This site on EsiB, the secretory immunoglobulin A-binding protein of Acidithiobacillus thiooxidans, poses a mixed chemical problem: a binder must cover exposed aromatic rings while satisfying the polar groups around them.

Target sequence: MNKLVKWAHAGDPAAENALGVHYFYGRGIPKNQQKADIWFRKSAESGNANGAFHLAFAYNFGEGVPTNTHKAVYWWQQSAKDRKK

Starting antibody Fv: VH: EVQLQESGPSLVKPSQTLSLTCSVTGDSVSDHPWSWIRKFPGNKLEYMGYINSSGNTNYHPSLKSRISITRDTSKNQYYLQLNSVTTEDTATYYCARILDSYWGQGTSVTVSS VL: DIVLTQSPATLSVTPGDSVSLSCRASQSIINMLHWYQQKSHESPRLLIKYATQSVSGIPSRFSGSGSGTDFTLSINSVETEDFGMYFCQQVLTKNLTFGGGTKLEIK

Structure prediction before any mutation:
């Protein structure tokens, strides 16, 4: 947890996504979907496929942000471009 | 472990309202979008709609005049109401957590006079 | 609405055969496609997520491929427990839709 938070604040895209997941589920920190989406956005904007995926999910289903189908499709597309498999 | 179980009547008369309950254990109905899906006798699946973590809903356009999805967070349940049913609403009804592998066992509903 | 067309409608095979099931979307859905198996009197079981990603607990003989509009579920060396219905589902939009299904039956 402490190393994860340190790496996320240092801008590591995978750590940013992982911290978002912890906020989303309340794992080791209080659940906060709005903070989760902030970290997913940082990860997504850094080209991390999983961050883009989670941000798209949030926009598609209105999870922590208002529903926005256009942004959901955009971030699904970025996730597919960034995905390594 | 997340588990879902549907409950409700197995027989409903035409023009009445079909009401179903999904009971959730191992997760909170406040923590994810939750959905209703149905399977018709010809093995065709239809996605009906969902209720998200904030209690906001989205309904398939073909049903939006007749469908209501609600929840009770204190009971960890969410509900389907389908108004003005006809025999074409005869199906097996499933509750499911959106976009993953958690589905209920399904409950068979016949609409018949 | 995004329409998913599955083919063939029915596929009859002998255990040990390798098969491919097709799903075609009316417009690009990127990789946003799930595959489900449904046996009689059971709920659907997720086999493949996002066109190609494996699901924990699913035998490795199941694999997915494709992107855009053309998608394939492959079953390498079909086993007797594999017969049943197979559905694709688009997950690009909030109005999720299913394909019409393919029935896999064992000769």
């Amino acid at each position: 947890m402490n190393k994860l938070v340190k790496w996320a604040h240092a801008g590591d895209p995978a750590a940013e996504n992982a911290l978002g997941v912890h906020y989303f589920y309340g794992r080791g920190i209080p659940k906060n979907q709005q903070k989760a989406d902030i970290w997913f956005r940082k990860s997504a904007e850094s080209g991390n496929a999983n961050g883009a995926f989670h941000l798209a999910f949030a926009y598609n289903f209105g999870e922590g942000v208002p529903t926005n189908t256009h942004k959901a499709v955009y971030w699904w597309q970025q996730s597919a471009k960034d995905r390594k498999k | 472990e997340v588990q879902l179980q549907e409950s409700g009547p197995s027989l409903v008369k035409p023009s009445q309202t079909l009401s179903l309950t999904c009971s959730v254990t191992g997760d909170s109905v406040s923590d994810h979008p939750w959905s209703w899906i149905r399977k018709f006798p010809g093995n065709k699946l239809e996605y009906m709609g969902y209720i998200n973590s904030s209690g906001n809903t989205n309904y398939h356009p073909s049903l939006k005049s007749r469908i209501s999805i609600t929840r009770d967070t204190s009971k960890n349940q969410y509900y389907l109401q389908l108004n003005s049913v006809t025999t074409e609403d005869t199906a097996t009804y499933y509750c499911a957590r959106i976009l993953d592998s958690y589905w209920g066992q399904g409950t068979s509903v016949t609409v018949s006079s | 609405d995004i329409v998913l067309t599955q083919s063939p409608a029915t596929l009859s095979v002998t255990p040990g055969d390798s098969v491919s099931l097709s799903c075609r979307a009316s417009q690009s859905i990127i990789n946003m496609l799930h595959w489900y198996q449904q046996k009689s009197h059971e709920s659907p079981r997720l086999l493949i997520k996002y066109a190609t990603q494996s699901v924990s607990g699913i035998p490795s003989r199941f694999s997915g491929s494709g992107s855009g509009t053309d998608f394939t579920l492959s079953i390498n060396s079909v086993e007797t427990e594999d017969f049943g219905m197979y559905f694709c589902q688009q997950v690009l939009t909030k109005n999720l839709t299913f394909g019409g299904g393919t029935k896999l039956e064992i000769k």

H: and L: mark the binder's heavy and light chains, each numbered sequentially; residues without a prefix are the target's. Structures and outcomes alike are computed rather than measured, each effect coming from a comparison of predicted interfaces. Every step is compared with the baseline, the best design so far.

## Step 1: Heavy-chain hydroxyls

What happens when H:Y50F and H:S53V remove two hydroxyls?

Result: The modelled interface deteriorates sharply, so the baseline stays. H:Y50 lies against F61, and H:S53 hydrogen-bonds to Q33 and E63. The variant cannot be placed reliably; valine's nonpolar side chain may contribute.

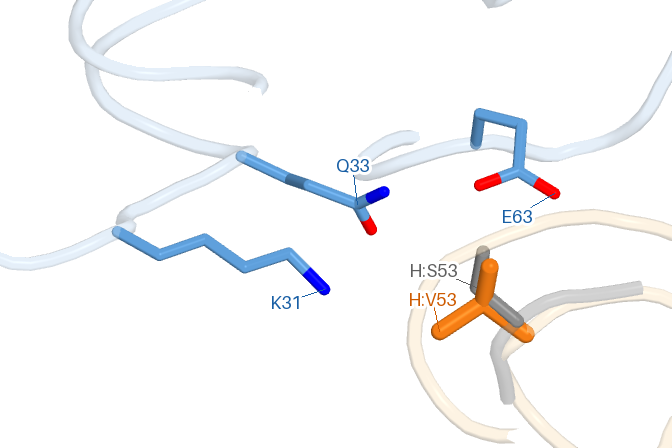
H:S53V overlaid on the baseline pose, with the old side chain gray, the new orange, and target K31, Q33 and E63 blue. Here and below, any dashes link polar atoms that lie close in one sampled model; a bond that most other predictions lack is treated as absent in the text.

## Step 2: CDR-H2 polarity

How do H:Y50N and H:N52L fare?

Result: They are expected to reduce affinity greatly and are discarded. No dependable pose emerges. Plausibly, F61 loses its aromatic neighbour, while leucine cannot reproduce H:N52's hydrogen bonds to the F61 and G62 backbone.

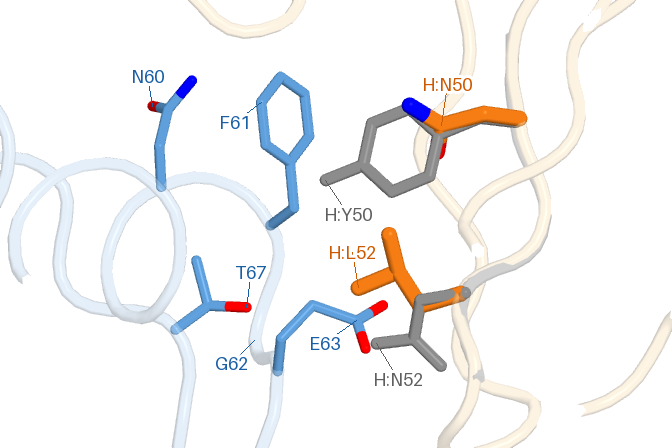
H:N52L and H:Y50N overlaid on the baseline pose, near N60, F61 and G62.

## Step 3: Two tyrosines

What follows from H:N52Y and H:L99Y?

Result: The pair is predicted to be severely damaging and is dropped. Its placement is uncertain, but the rings may crowd H:N52's backbone partners and H:L99's seat on F57 and F61.

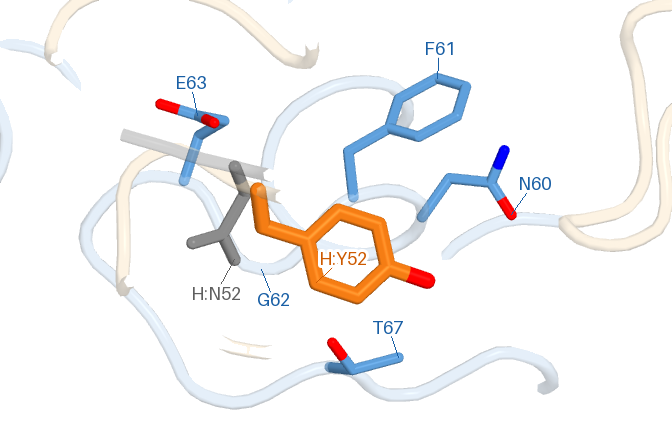
H:N52Y overlaid on the baseline pose, near F61, G62 and E63.

## Step 4: Both CDR3 loops

What do H:D100E and L:K94N do?

Result: The modelled interface improves, and both enter the baseline. L:N94 keeps the backbone hydrogen bond to N60 and gives up lysine's contact with T67. It instead bonds to N60's backbone and nestles against N60 and F61, while L:L96 also reaches F61. The short amide may fit more closely, though H:D100E, without steady contact before or after, could contribute.

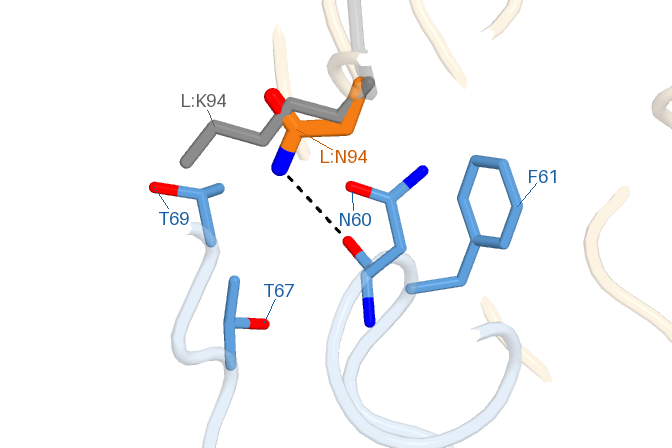
L:K94N beside N60, F61 and T67.

## Step 5: Larger side chains

How does the site take H:N52R, H:S53F and L:N94Q?

Result: Predicted affinity falls steeply, and none is kept. The pose is unreliable. All three enlarge hydrogen-bonding residues, which may spoil the fit along the target from N60 to E63.

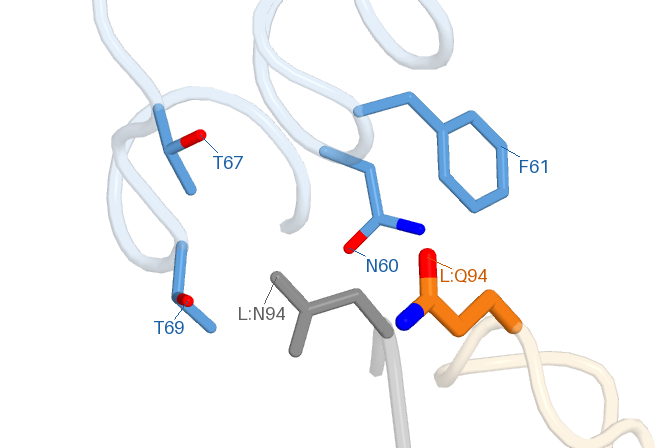
L:N94Q beside N60, F61 and T67.

## Step 6: Both CDR2 loops

What comes of H:Y50K, H:N52R and L:Y50N?

Result: They are predicted to be highly damaging, leaving the baseline unchanged. No trustworthy pose explains why, but removing the tyrosines covering F61 and F53 while adding neighbouring positive charges probably suits this surface poorly.

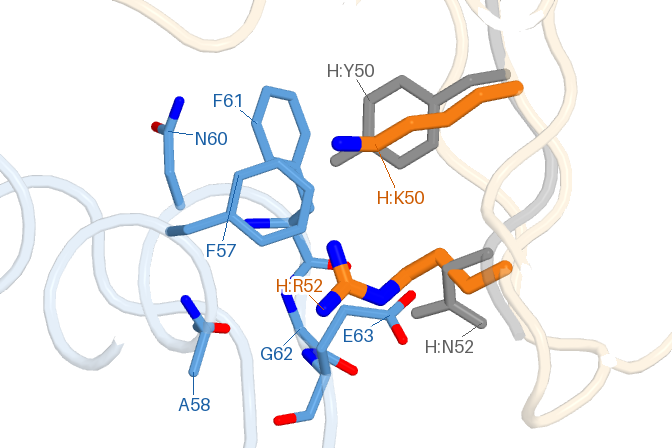
H:N52R and H:Y50K overlaid on the baseline pose, near F57, F61 and G62.

## Step 7: Light-chain trimming

What is the effect of L:Y50F with L:N94S?

Result: The pair is expected to reduce affinity and is set aside. Phenylalanine still meets F53, but serine loses asparagine's packing on N60 and its bond to that residue's backbone. These losses may outweigh new contacts of H:D31 with Y25 and H:S54 with Q33.

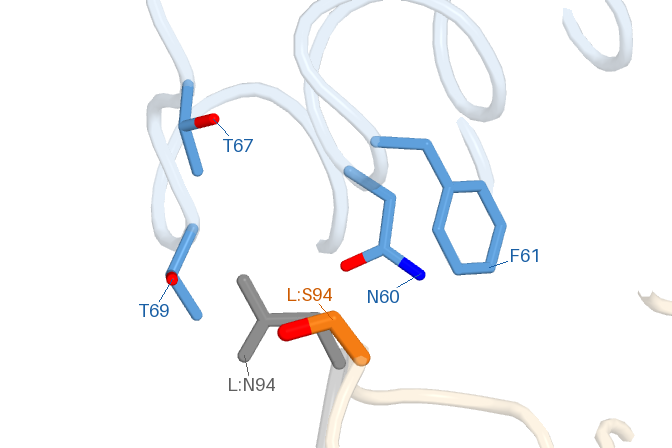
L:N94S beside N60 and F61.

## Step 8: Threonine, proline and lysine

How do H:I98T, H:S101P and L:N94K fare?

Result: Together they are predicted to be advantageous, and all are carried forward. H:T98 keeps F61 but releases F57, L:K94 trades asparagine's extra contacts for T67, and H:P33 leaves E63. The contacts do not explain the gain. Position H:101 has no steady target contact either way, though proline might stiffen the loop.

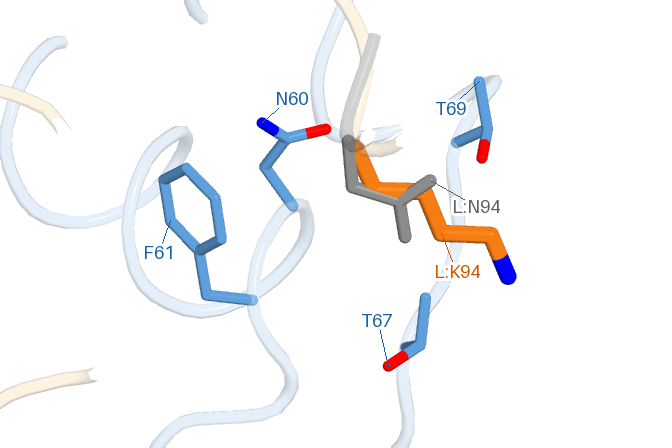
L:N94K beside N60, F61 and T67.

## Step 9: Light-chain charge

What happens with L:Q53E and L:K94N?

Result: They are expected to enhance affinity and join the baseline. Asparagine again exchanges T67 for packing on N60 and F61 and a bond to N60's backbone. Neither residue at L:53 makes steady contact, so asparagine is the likelier, but unproven, cause.

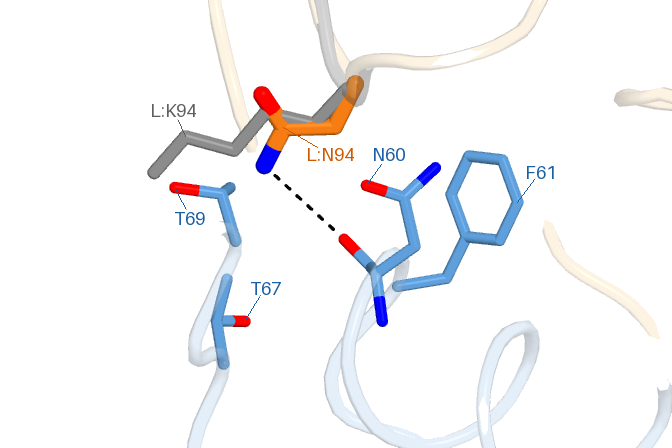
L:K94N beside N60, F61 and T67.

## Step 10: Rings and an acid

What do H:D31W, H:S53H and H:S54D bring?

Result: The modelled interface deteriorates greatly, and the baseline stands. H:D31 contacts Y25 and forms a salt bridge with K31, H:S53 bonds to Q33 and E63, and H:S54 grazes Q33. The variant's position is unresolved, but bulky rings may disrupt this polar network.

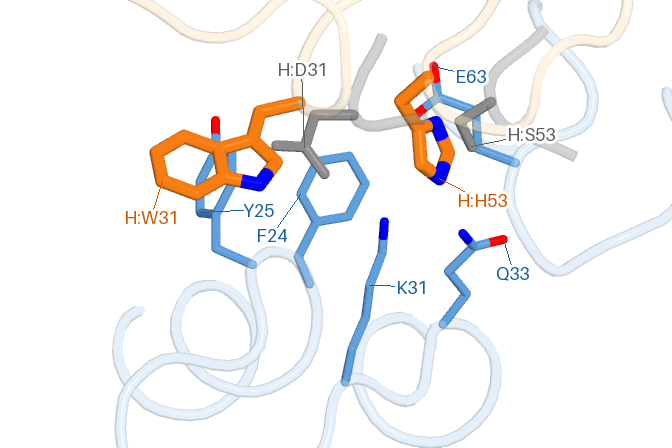
H:S53H and H:D31W near Y25, K31, Q33 and E63.

## Step 11: Across three loops

What follows from H:D31V, H:Y50D and L:L92A?

Result: A large loss of affinity is predicted, so all are dropped. Without a credible pose, the suspects are the lost K31 salt bridge, less coverage of V73 and W76, and an acid where H:Y50 covers F61 and bonds to N60's backbone.

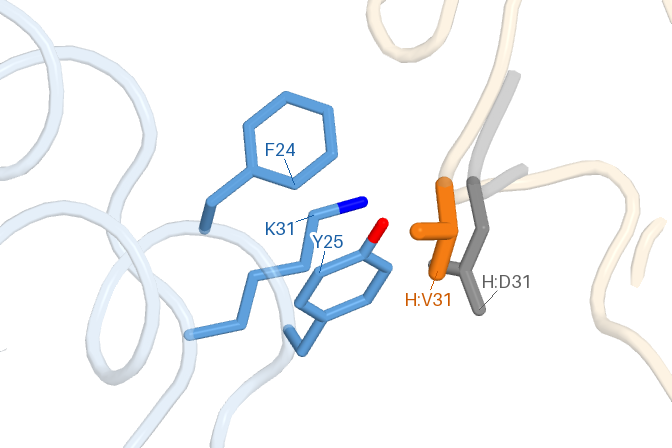
H:D31V near F24, Y25 and K31.

## Step 12: Proline and tyrosine

How does the site take H:D31P and L:L92Y?

Result: The pair is predicted to be very damaging and is rejected. Tyrosine preserves leucine's contacts with V73 and W76. Proline meets F24 instead of Y25 and K31, and H:S30's backbone bond to K31 disappears, suggesting that releasing this lysine is costly.

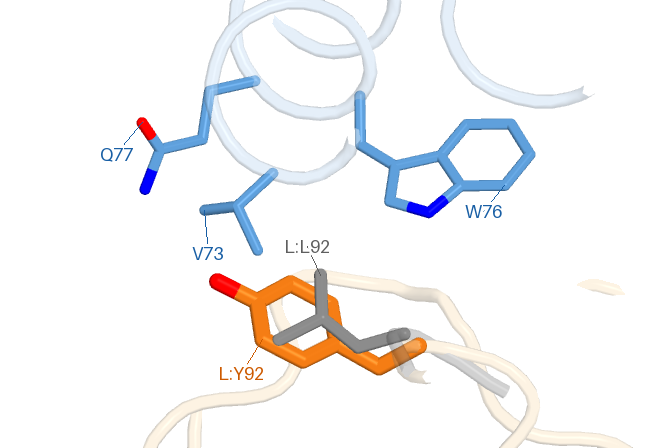
L:L92Y beside V73, W76 and Q77.

## Step 13: Hydrophobic CDR-L3 replacements

What do L:L92F and L:T93L change?

Result: Expected affinity drops sharply, and neither is retained. Phenylalanine keeps the V73 and W76 contacts, while L:L93 skims V73 as well as N60. H:N52 gains contact with E63, but H:L99 leaves F61. These modest shifts do not fully explain the fall.

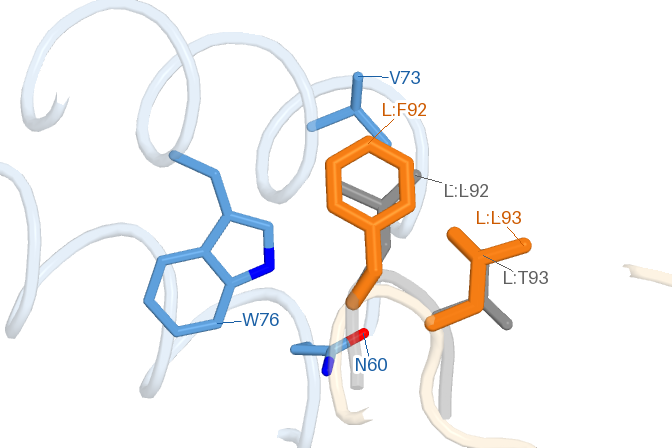
L:L92F and L:T93L near N60, V73 and W76.

## Step 14: Alanine and glutamine

What comes of H:S30A with L:Y50Q?

Result: The modelled interface deteriorates, so the baseline holds. Alanine keeps the backbone bond to K31. Glutamine still touches F53, perhaps less effectively than a ring. Elsewhere, H:D31's packing shifts from Y25 to K31, H:P33 reaches E63 and H:L99 reaches F53.

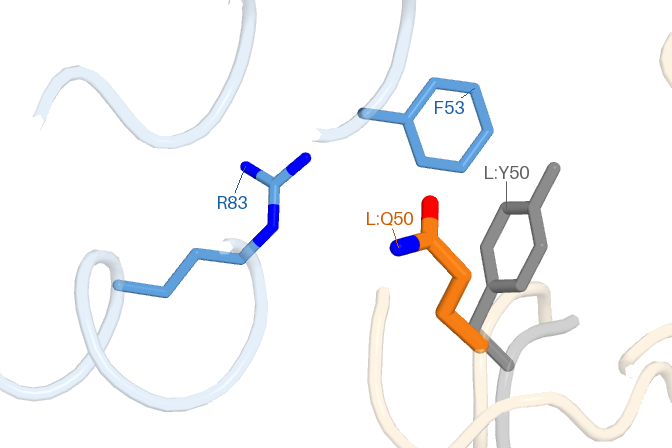
L:Y50Q near F53 and R83.

## Step 15: Around W76

How do L:I30L and L:V91Y fare?

Result: They are expected to reduce affinity substantially and are discarded. L:L30 retains W76 and Q77. Where valine only brushes N60 and W76, tyrosine presses on F53 and W76. L:L92 loses its W76 packing and CDR-H1 contacts rearrange, suggesting that the ring displaces the binder.

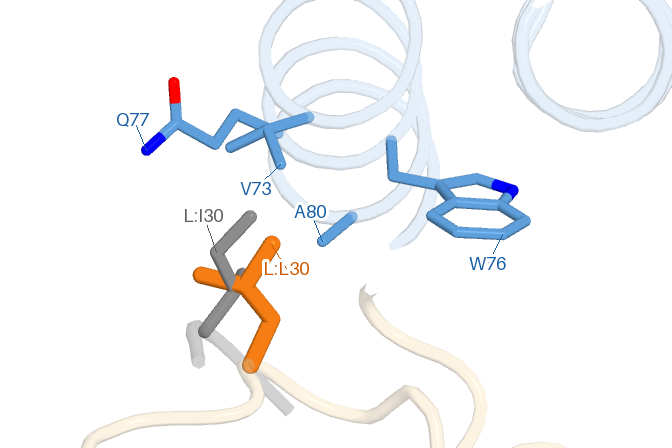
L:I30L beside W76, Q77 and A80.

## Step 16: Tyrosine and lysine

What is the effect of H:S30Y and H:L99K?

Result: The modelled interface becomes far poorer, and neither stays. Tyrosine adds packing to the existing K31 backbone bond, but H:K99 keeps F57 without F61, and L:L92 separates from W76. A charge among aromatic rings is a plausible cause.

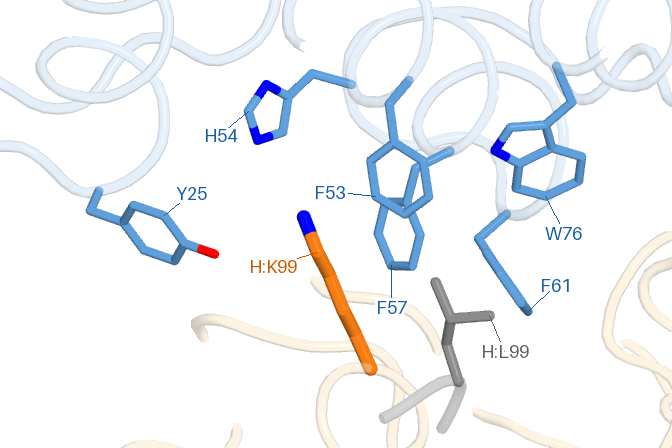
H:L99K near F53, F57, F61 and W76.

## Step 17: Side-chain lengths

What happens with H:S30Q, H:D31E and H:N52A?

Result: The set is predicted to be severely damaging and is dropped. The pose is uncertain. The first two could in principle preserve their K31 interactions, whereas alanine lacks the amide that bonds to the F61 and G62 backbone.

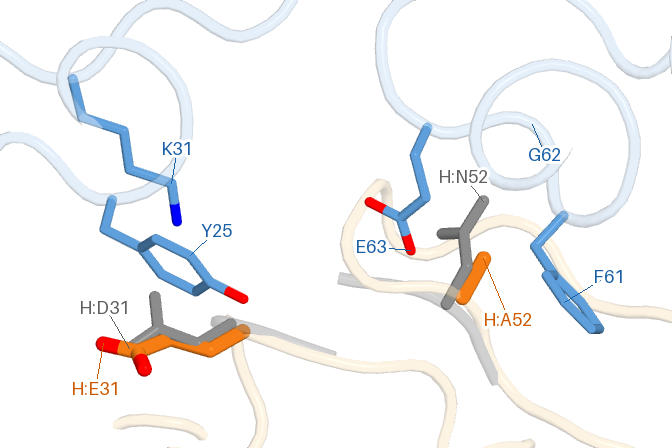
H:D31E and H:N52A overlaid on the baseline pose, near K31, F61 and G62.

## Step 18: Phenylalanine and proline

What do L:I30F and L:N94P bring?

Result: Predicted affinity declines greatly, and the baseline remains. Phenylalanine keeps Q77 but exchanges W76 for V73. Proline still touches N60, yet loses F61 and, lacking a donor, the N60 hydrogen bonds. A new salt bridge from L:E53 to R83 apparently cannot compensate.

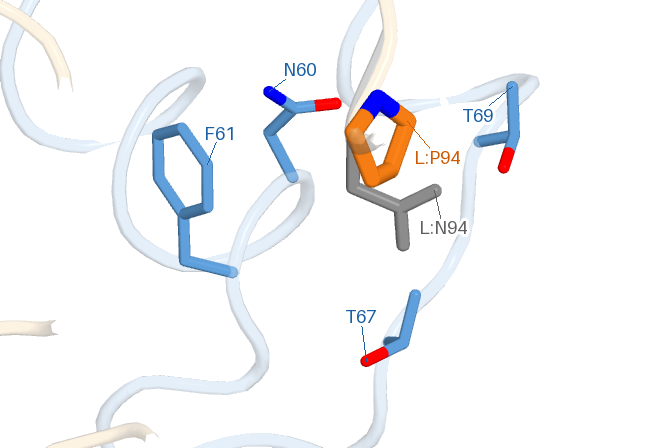
L:N94P beside N60 and F61.

## What the predictions favor

The best design comes from step 9. It carries H:I98T, H:D100E, H:S101P, L:Q53E and L:K94N, and its confidently modelled interface is far better than the starting one.

Final design: VH: EVQLQESGPSLVKPSQTLSLTCSVTGDSVSDHPWSWIRKFPGNKLEYMGYINSSGNTNYHPSLKSRISITRDTSKNQYYLQLNSVTTEDTATYYCARTLEPYWGQGTSVTVSS VL: DIVLTQSPATLSVTPGDSVSLSCRASQSIINMLHWYQQKSHESPRLLIKYATESVSGIPSRFSGSGSGTDFTLSINSVETEDFGMYFCQQVLTNNLTFGGGTKLEIK

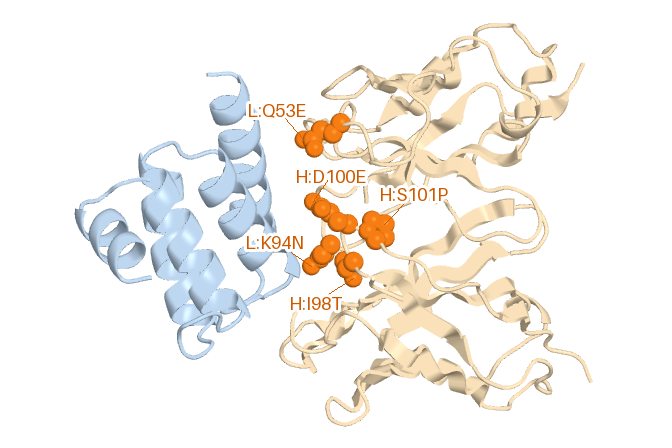
The final complex, with the target pale blue, the binder pale orange and changed side chains as orange spheres.

Because replacements always come in groups, individual preferences are inferences. The predictions favor uncharged coverage of the target's rings: H:P33 and H:L99 on F57 and F61, H:Y50 and H:T98 on F61, L:Y50 on F53, and aliphatic L:I30, L:M32 and L:L92 around W76.

At the polar edge, they favor short side chains: an acid at H:31 for K31, serine at H:53 for Q33 and E63, and asparagines at H:52 and L:94 for the target backbone, although lysine is workable at L:94. Positions without steady contact, such as H:100 and H:101, may help indirectly.

They disfavor combinations that replace H:N52, enlarge H:S53, remove the K31 salt bridge, put charge at H:50 or H:99, place proline at L:94, or crowd W76 with new rings.